# Design review: a nanobody against Mesonia PdeM

The target is the ligase-associated DNA damage response endonuclease PdeM from Mesonia, possibly a single domain of it: MITIKDQHFTPDASGVLFWENNKILLVADVHFGKIAHFRKYGSAVPSSAITVNFKKLDEAIKKYNPRKLIFLGDLFHSDYNQEFKLFEHWVKHQNCSILLIKGNHDIVHPSFFKKANLEVLPHLIIGDFYLTHKPEHKPNLFTLCGHLHPGYALSGLGRQKLRLPCFYQTENQMILPAFGTFTGLYLVKSMPNESVYVCTQNEVIKVQ

The starting binder is a 112-residue nanobody (VHH): EVQLVESGGGLVQAGGSLRLSCVASGITIIDNAMAWYRQPPGNERDWVATITQRMTWYADSVKGRFTVSRDNAKNTLYLQMNSLEPEDTATYYCWDNDYEIWGQGTLVTVSS

Co-folded model of the target and the binder:
Amino acid sequence: MITIKDQHFTPDASGVLFWENNKILLVADVHFGKIAHFRKYGSAVPSSAITVNFKKLDEAIKKYNPRKLIFLGDLFHSDYNQEFKLFEHWVKHQNCSILLIKGNHDIVHPSFFKKANLEVLPHLIIGDFYLTHKPEHKPNLFTLCGHLHPGYALSGLGRQKLRLPCFYQTENQMILPAFGTFTGLYLVKSMPNESVYVCTQNEVIKVQ
Amino acid sequence: EVQLVESGGGLVQAGGSLRLSCVASGITIIDNAMAWYRQPPGNERDWVATITQRMTWYADSVKGRFTVSRDNAKNTLYLQMNSLEPEDTATYYCWDNDYEIWGQGTLVTVSS
Repeated sequence: MITIKDQHFTPDASGVLFWENNKILLVADVHFGKIAHFRKYGSAVPSSAITVNFKKLDEAIKKYNPRKLIFLGDLFHSDYNQEFKLFEHWVKHQNCSILLIKGNHDIVHPSFFKKANLEVLPHLIIGDFYLTHKPEHKPNLFTLCGHLHPGYALSGLGRQKLRLPCFYQTENQMILPAFGTFTGLYLVKSMPNESVYVCTQNEVIKVQ
Repeated sequence: EVQLVESGGGLVQAGGSLRLSCVASGITIIDNAMAWYRQPPGNERDWVATITQRMTWYADSVKGRFTVSRDNAKNTLYLQMNSLEPEDTATYYCWDNDYEIWGQGTLVTVSS
């Protein structure tokens, strides 16, 4: 559990962040449609991968039972596709309220978000927290964001390093790992006073 | 000119109620996230409540006593304050999340 400005957050191995006080599940950079795009252009990605992000979301929602789910941008990979239709169906079966903070790749026409009954905002301030897609400083607020796809290289067996998604906390922001399967990582260069929480298969490990 | 103007503040006895209004001009607030903040005398500005099209959030200190709402036809944000306590004494500010602008404030004084 992480405490920031008297609020309590639980990072999860799946890459979601649960805001305990307000019962908000925060999820960054899902990129629905990215797997279908790679398969269309010949990549060796199994068809079962198309539903993996929905299954991960369902597991996280079951685990934390949030009142609200907020996507911190880049929910979709650029263009409308079959995963968007799956998303529309998935949203209608959720008991929590769902909000999208718009990101770089969320350029799908607003009518599609309206069809999915999805509220969309450019950013949102709740209490002392600034919810946005990209890392950004706001005076007197703590930023919750994504975009960077932070990762960390752990020393593994022998001299090999394992590159894993992480939560990256600075003085004034928390950058969530990308939730979406099949995403690249930006290896963080943390300062001594910063915190890094690495997502392993089963747990979150604070390494700094 | 883009403005948010709060009204409805005043002196009220503990246990009483007030309804604050925030009228927007020069902008439309229909789809915007909006918020109420308050600044007690000699203290920092504290968050009170946030409203979006479909969602609301409240500071723990006001849950169950305060209700944020809006009237889109009047371009007005409201804060209904019930069961007021002396600790609710503050200048109350309206905030538009999307345009990032503040109102000028309205003073609420709760006497014991």

The site centres on the target stretch N117 to G127, much of it strand, with I24, K68 and S97 to L99 on nearby strands and N22 in a helix. The binder meets it mainly through CDR2 and CDR3. Numbering runs sequentially along each chain and follows no antibody scheme.

All structures and binding effects here are computed, not measured, and may be mistaken. Each candidate is built on the best design so far, called the reference, and compared with it.

## CDR2 and CDR3 along target N117 to I126

Candidate 1 is R54F. The binder's R54 hydrogen-bonds to both the side chain and backbone of target N117, and its own backbone bonds to target E119. As a result of the swap, predicted affinity falls sharply. F54 rests against both residues and keeps the E119 bond, but its ring cannot bond to N117, which probably explains the drop.

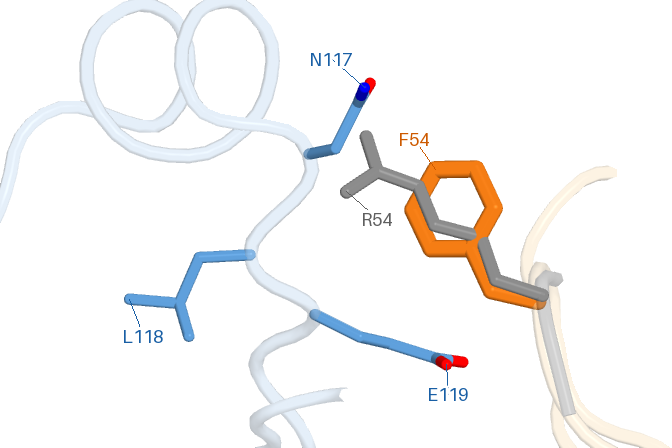
R54F beside target N117, L118 and E119, with the old side chain gray, the new one orange and target residues blue. Only one of the repeated predictions is pictured each time, with dashes for its possible hydrogen bonds; some don't hold up in repeat predictions, and the text doesn't count them.

Candidate 2 is T52Q+N97M. In CDR2, T52 bonds to target E119 and lies against L124; in CDR3, N97 bonds to the target backbone at H123 and I125. The binder is now expected to bind far less readily. Neither new residue can be placed reliably. Methionine lacks the amide that suits exposed backbone, though the longer Q52 could also be responsible.

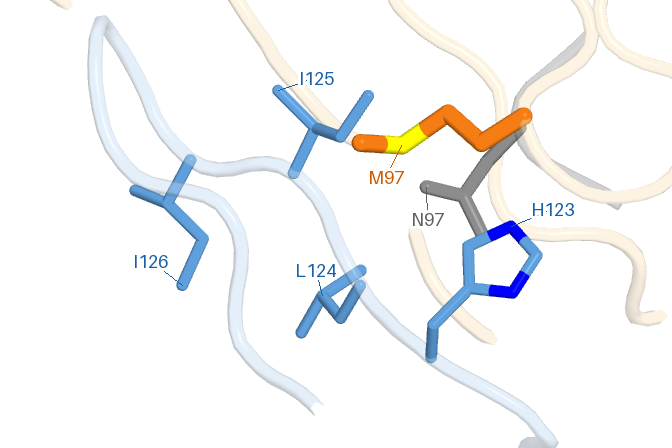
N97M overlaid on the reference pose, with target H123 to I126.

Candidate 3, T52V+M55I, removes the hydroxyl beside target E119 and replaces a methionine that lies across target K68, S97, I98 and L99. The pair is a large predicted loss for binding. V52 keeps L124 but loses the E119 bond, and I55 only grazes the target. Bonds to target R67 and N22 appear while others to N117, E119 and I125 vanish, suggesting that CDR2 shifts.

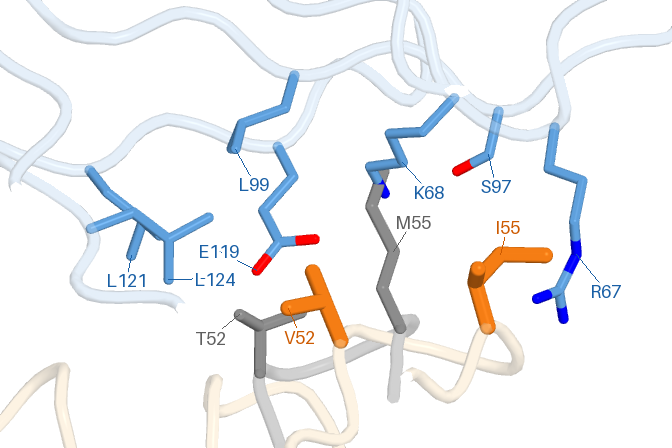
T52V+M55I among target K68, S97, L99, E119 and L124.

Candidate 4, T50N+R54P, changes the binder residues that bond to the backbones of target I125 and N117. The computed verdict is a heavy loss. The model settles on no dependable arrangement. Proline has neither arginine's donors nor a backbone NH, a plausible cause that cannot be separated from T50N.

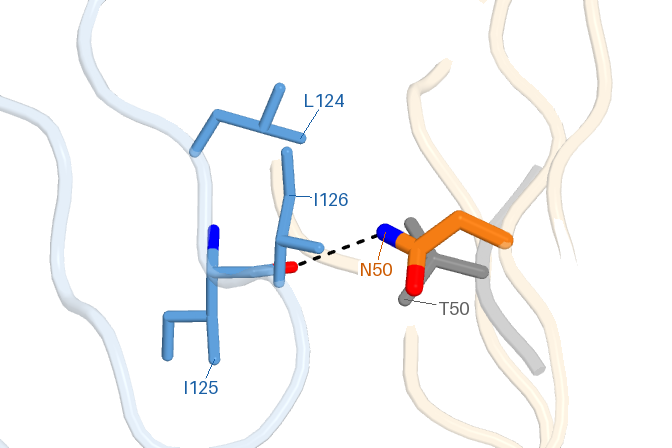
T50N near target L124, I125 and I126.

Candidate 5, R54H+E100S, replaces the arginine at target N117 and the CDR3 glutamate that forms a salt bridge with target K138. With these swaps, modelled affinity decreases. H54 keeps only the backbone bond to E119, and S100 merely brushes target H123. Either missing polar contact could account for the decline.

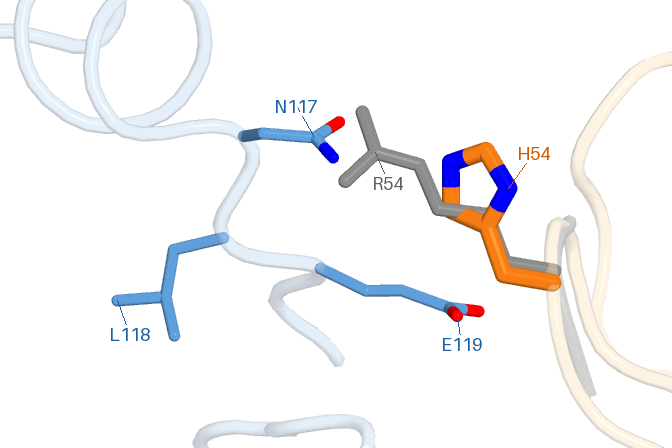
R54H beside target N117, L118 and E119.

## The hydrophobic patches and their rims

Candidate 6 is A33M+M55E. In CDR1, A33 sits against target L121, while M55 covers the patch around target I98 and L99. The binder is predicted to engage the target much less readily. Its placement is too uncertain to read contacts from, but crowding at L121 and a charge on a largely greasy patch are both possible causes.

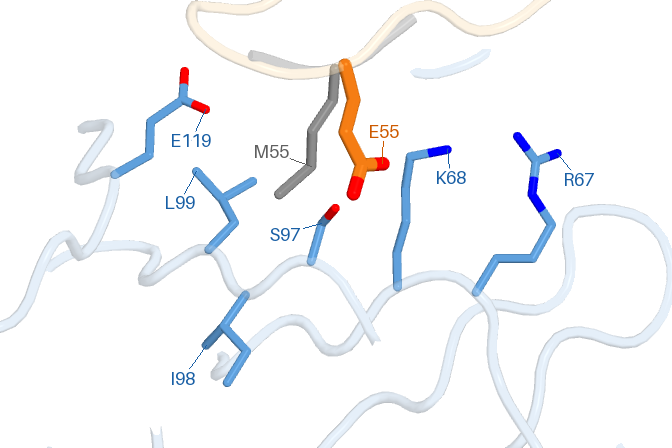
M55E overlaid on the reference pose, with target K68, S97, I98 and L99.

Candidate 7, T50I+W57H, changes the threonine bonded to target I125 and a tryptophan spanning target N22, I24, K68, L124 and I126. The combination is a major predicted loss. No trustworthy pose emerges. Histidine may be too polar for this surface, and isoleucine cannot make the threonine's bond.

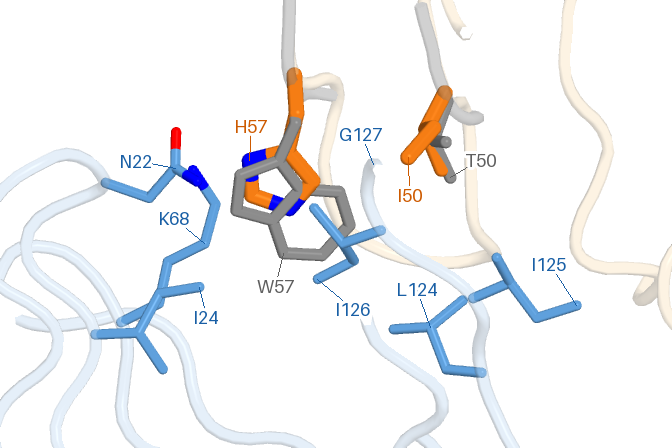
T50I+W57H overlaid on the reference pose, with target I24, K68 and L124 to I126.

Candidate 8 is T56A+D98Y. The backbone of T56 bonds to target K68, and CDR3's D98 only skims target L121, P122 and H123. The predicted effect on binding is a gain, and this becomes the reference. Y98 settles against P122, while A56 makes slight contact with K68. Aromatic rings stack well on proline, which may explain the gain, although neither swap is tested alone.

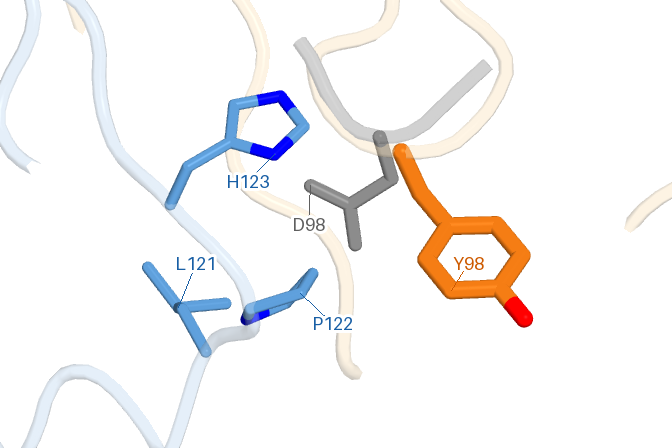
D98Y beside target L121, P122 and H123.

Candidate 9 is Q53R+Y98W. The backbone of Q53 bonds to target E119, and Y98 rests on target P122. Predicted affinity decreases as a result. Both contacts survive, R53 also leans on E119, and binder T52 picks up target L121, so the contacts do not explain the loss.

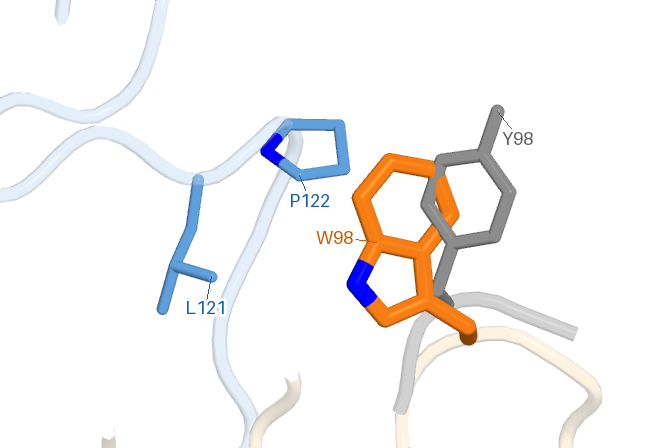
Y98W beside target L121 and P122.

## The exposed target backbone

Candidate 10, R54G+N97G, removes the side chains that bond to the target backbone at N117, H123 and I125. The binder should now bind far less readily, according to the model. Its position on the target is unresolved. Glycine offers no side-chain bonds and loosens loops, and either effect could contribute.

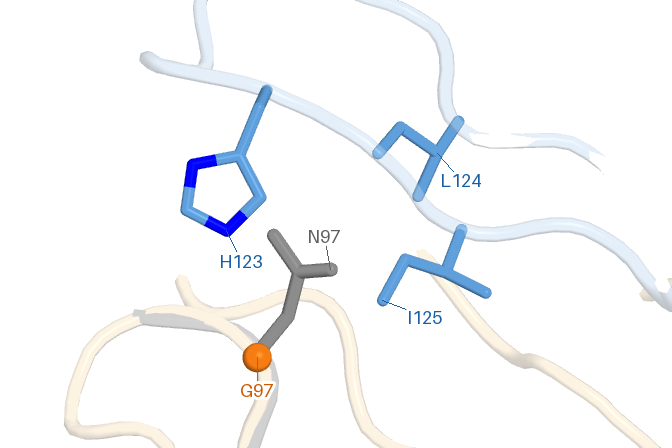
N97G overlaid on the reference pose, with target H123, L124 and I125.

## Around target L124

Candidate 11, T52I+W57F, alters the threonine bonded to target E119 and the tryptophan covering target I24, L124 and I126. Together they are a large computed loss for binding. I52 touches K68 and L124 without bonding to E119, and F57 leaves L124 and I126. As in candidate 3, CDR2 gains contact with target R67 and sheds bonds to N117, E119 and I125.

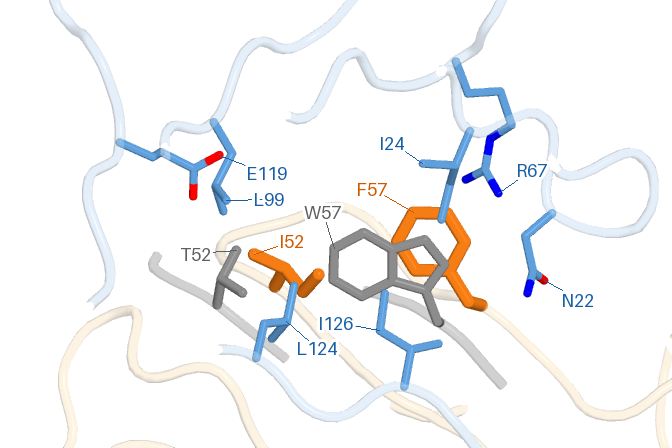
T52I+W57F among target N22, I24, E119, L124 and I126.

Candidate 12 is W57F alone, replacing the same broad tryptophan contact. The prediction is a gain, and this becomes the reference. F57 gives up target N22, keeps I24, K68, L124 and I126, and reaches I70. Binder D60 gains a bond to target N21, while T50 loses its bond to I125. The smaller nonpolar ring probably fits this patch better. The comparison also implicates T52I in the previous loss, suggesting that the hydroxyl at 52 keeps CDR2 aligned.

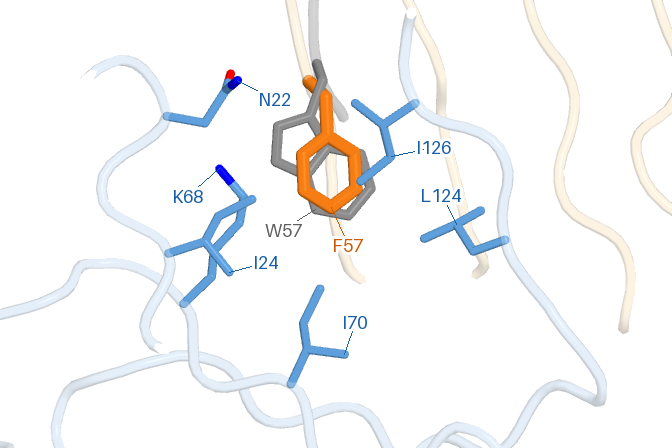
W57F among target I24, K68, I70, L124 and I126.

Candidate 13 is A33P+A56T. In this reference, A33 lies at the fringe of target L121 and L124, and the backbone of A56 bonds to target K68. With both swaps, predicted affinity holds, and the reference stays. P33 meets both leucines and T56 keeps the K68 bond, but binder N97 loses its bonds to target H123. These changes may offset each other.

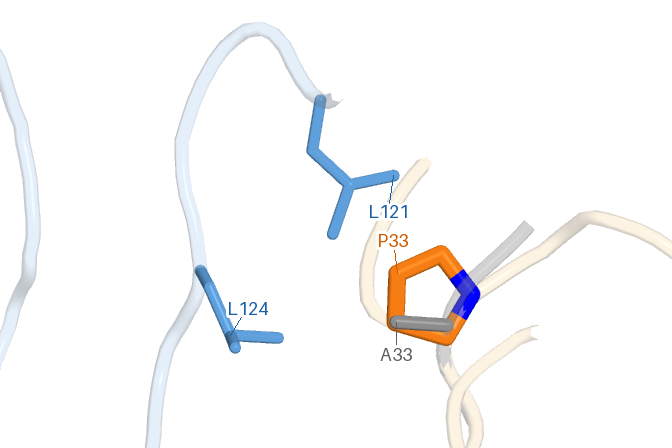
A33P beside target L121 and L124.

Candidate 14, A33P+N97Q, changes the same alanine and the asparagine bonded to target H123 and I125. The binder is now predicted to bind more readily, and both swaps enter the reference. P33 again meets both leucines. Q97 bonds to the backbone of H123 and I125 and lies against L124 and I125, while the salt bridge from E100 to target K138 disappears. The longer amide may add packing while preserving the key bonds, though its share of the gain is not isolated.

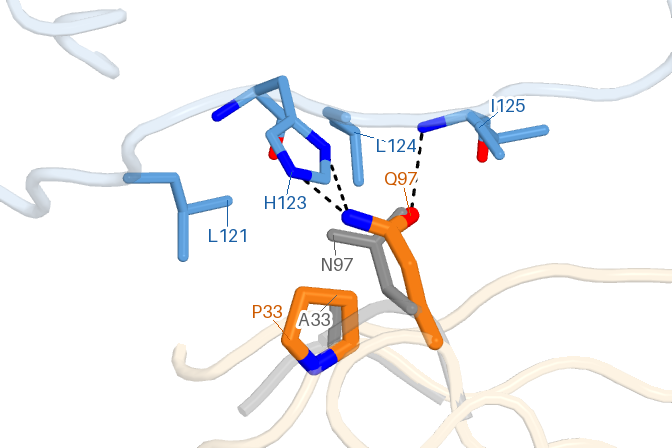
A33P+N97Q with target L121, H123, L124 and I125.

## CDR2's flanks and the neighbouring CDR1 contact

Candidate 15, Q53R+M55L, replaces the glutamine against target E119 and the methionine across target K68 and S97 to L99. The pair is computed to be roughly binding-neutral and is not kept. R53 makes the same contacts as glutamine, and L55 retains K68 and L99. An unbranched methionine is apparently not essential here. The result also hints that Y98W was the liability in candidate 9.

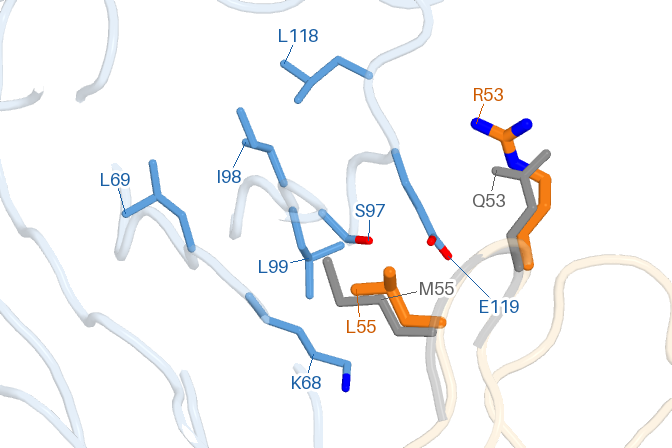
Q53R+M55L near target K68, S97, I98, L99 and E119.

Candidate 16 is Y58W, at a CDR2 position that only grazes target N22. The model calls it essentially no change, so the reference stands. W58 bonds to N22 through its backbone, and binder F57 also touches N22. The larger ring seems to find little useful surface.

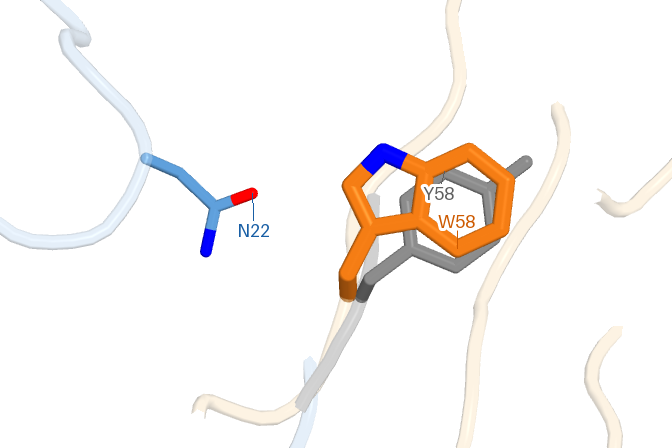
Y58W beside target N22.

Candidate 17 is P33H+T50A. P33 rests on target L121 and L124, and T50 now lies only loosely against target L124 to I126. As a result of the swaps, expected affinity drops steeply. H33 trades L121 for I125, and A50 makes little contact. Binder T52 and Q97 both come off L124, and Q97 loses its I125 bond, despite a new bond from binder K63 to target N22. The bulkier histidine may displace its neighbours, but T50A could contribute.

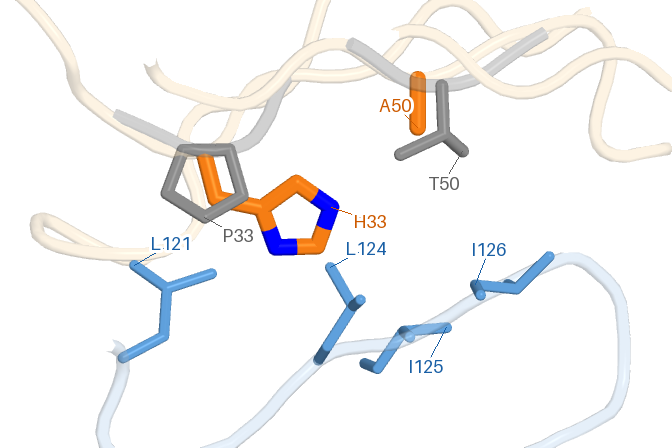
P33H+T50A with target L121, L124, I125 and I126.

Candidate 18, F57N+Y58L, replaces the ring on target I24, K68, I70, L124 and I126, along with the tyrosine near target N22. The binder is predicted to bind much less readily. N57 bonds to K68 and touches N22 and I126 but abandons I24, I70 and L124. L58 stays peripheral, and binder M55 slips off target S97 and I98. The new polar bond probably cannot repay the lost hydrophobic cover.

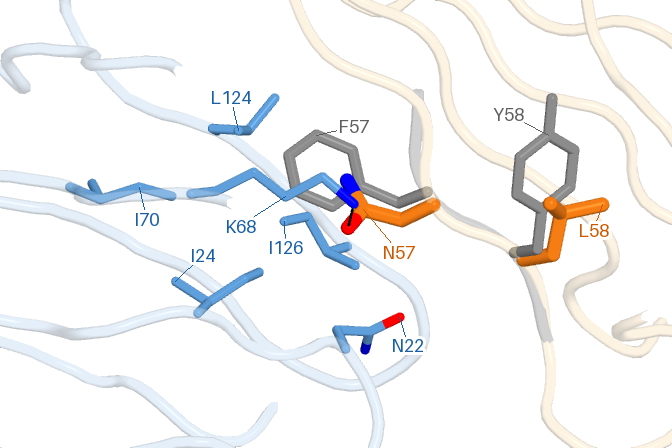
F57N+Y58L among target N22, I24, K68, I70, L124 and I126.

## What the target wants

The best design is candidate 14, which carries A33P+T56A+W57F+N97Q+D98Y. It has a confidently modelled interface and is predicted to bind far better than the start: EVQLVESGGGLVQAGGSLRLSCVASGITIIDNPMAWYRQPPGNERDWVATITQRMAFYADSVKGRFTVSRDNAKNTLYLQMNSLEPEDTATYYCWDQYYEIWGQGTLVTVSS

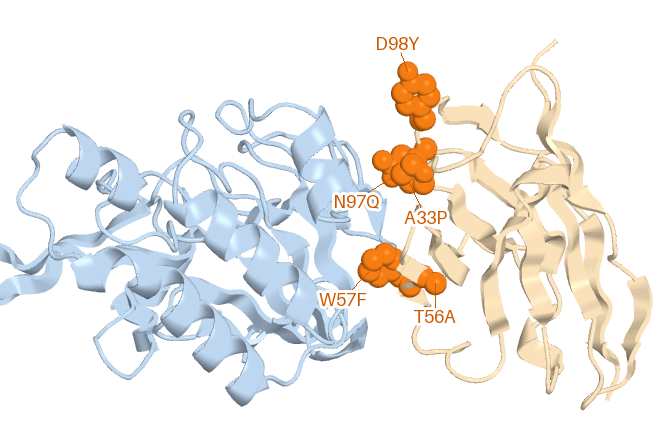
The whole complex, with the target pale blue, the binder pale orange and side chains that differ from the start as orange spheres.

The predictions favor polar anchors along target N117 to I125. These are the binder's T52, with its hydroxyl on E119, R54 on N117, and an amide at 97, glutamine in the best design, on the backbone of H123 and I125.

Around those anchors they favor nonpolar side chains of fitting size. Phenylalanine at binder position 57 covers target I24, I70, L124 and I126. Methionine or leucine at 55 lies on K68 and L99, and a compact residue at 33 meets L121 and L124. The binder's W47 and W95, never varied, cover target I126 and I125. Tyrosine at 98 arrives with a predicted gain, though its P122 contact is not prominent in the best model. Binder positions 53, 56 and 58 look more tolerant, and the K138 salt bridge appears dispensable.

The predictions argue against removing the hydroxyl at 52 or replacing R54. Polar residues at 55 or 57, bulky ones at 33 and changes at 50 also fare poorly, but each is seen only alongside another swap, so those warnings are less certain.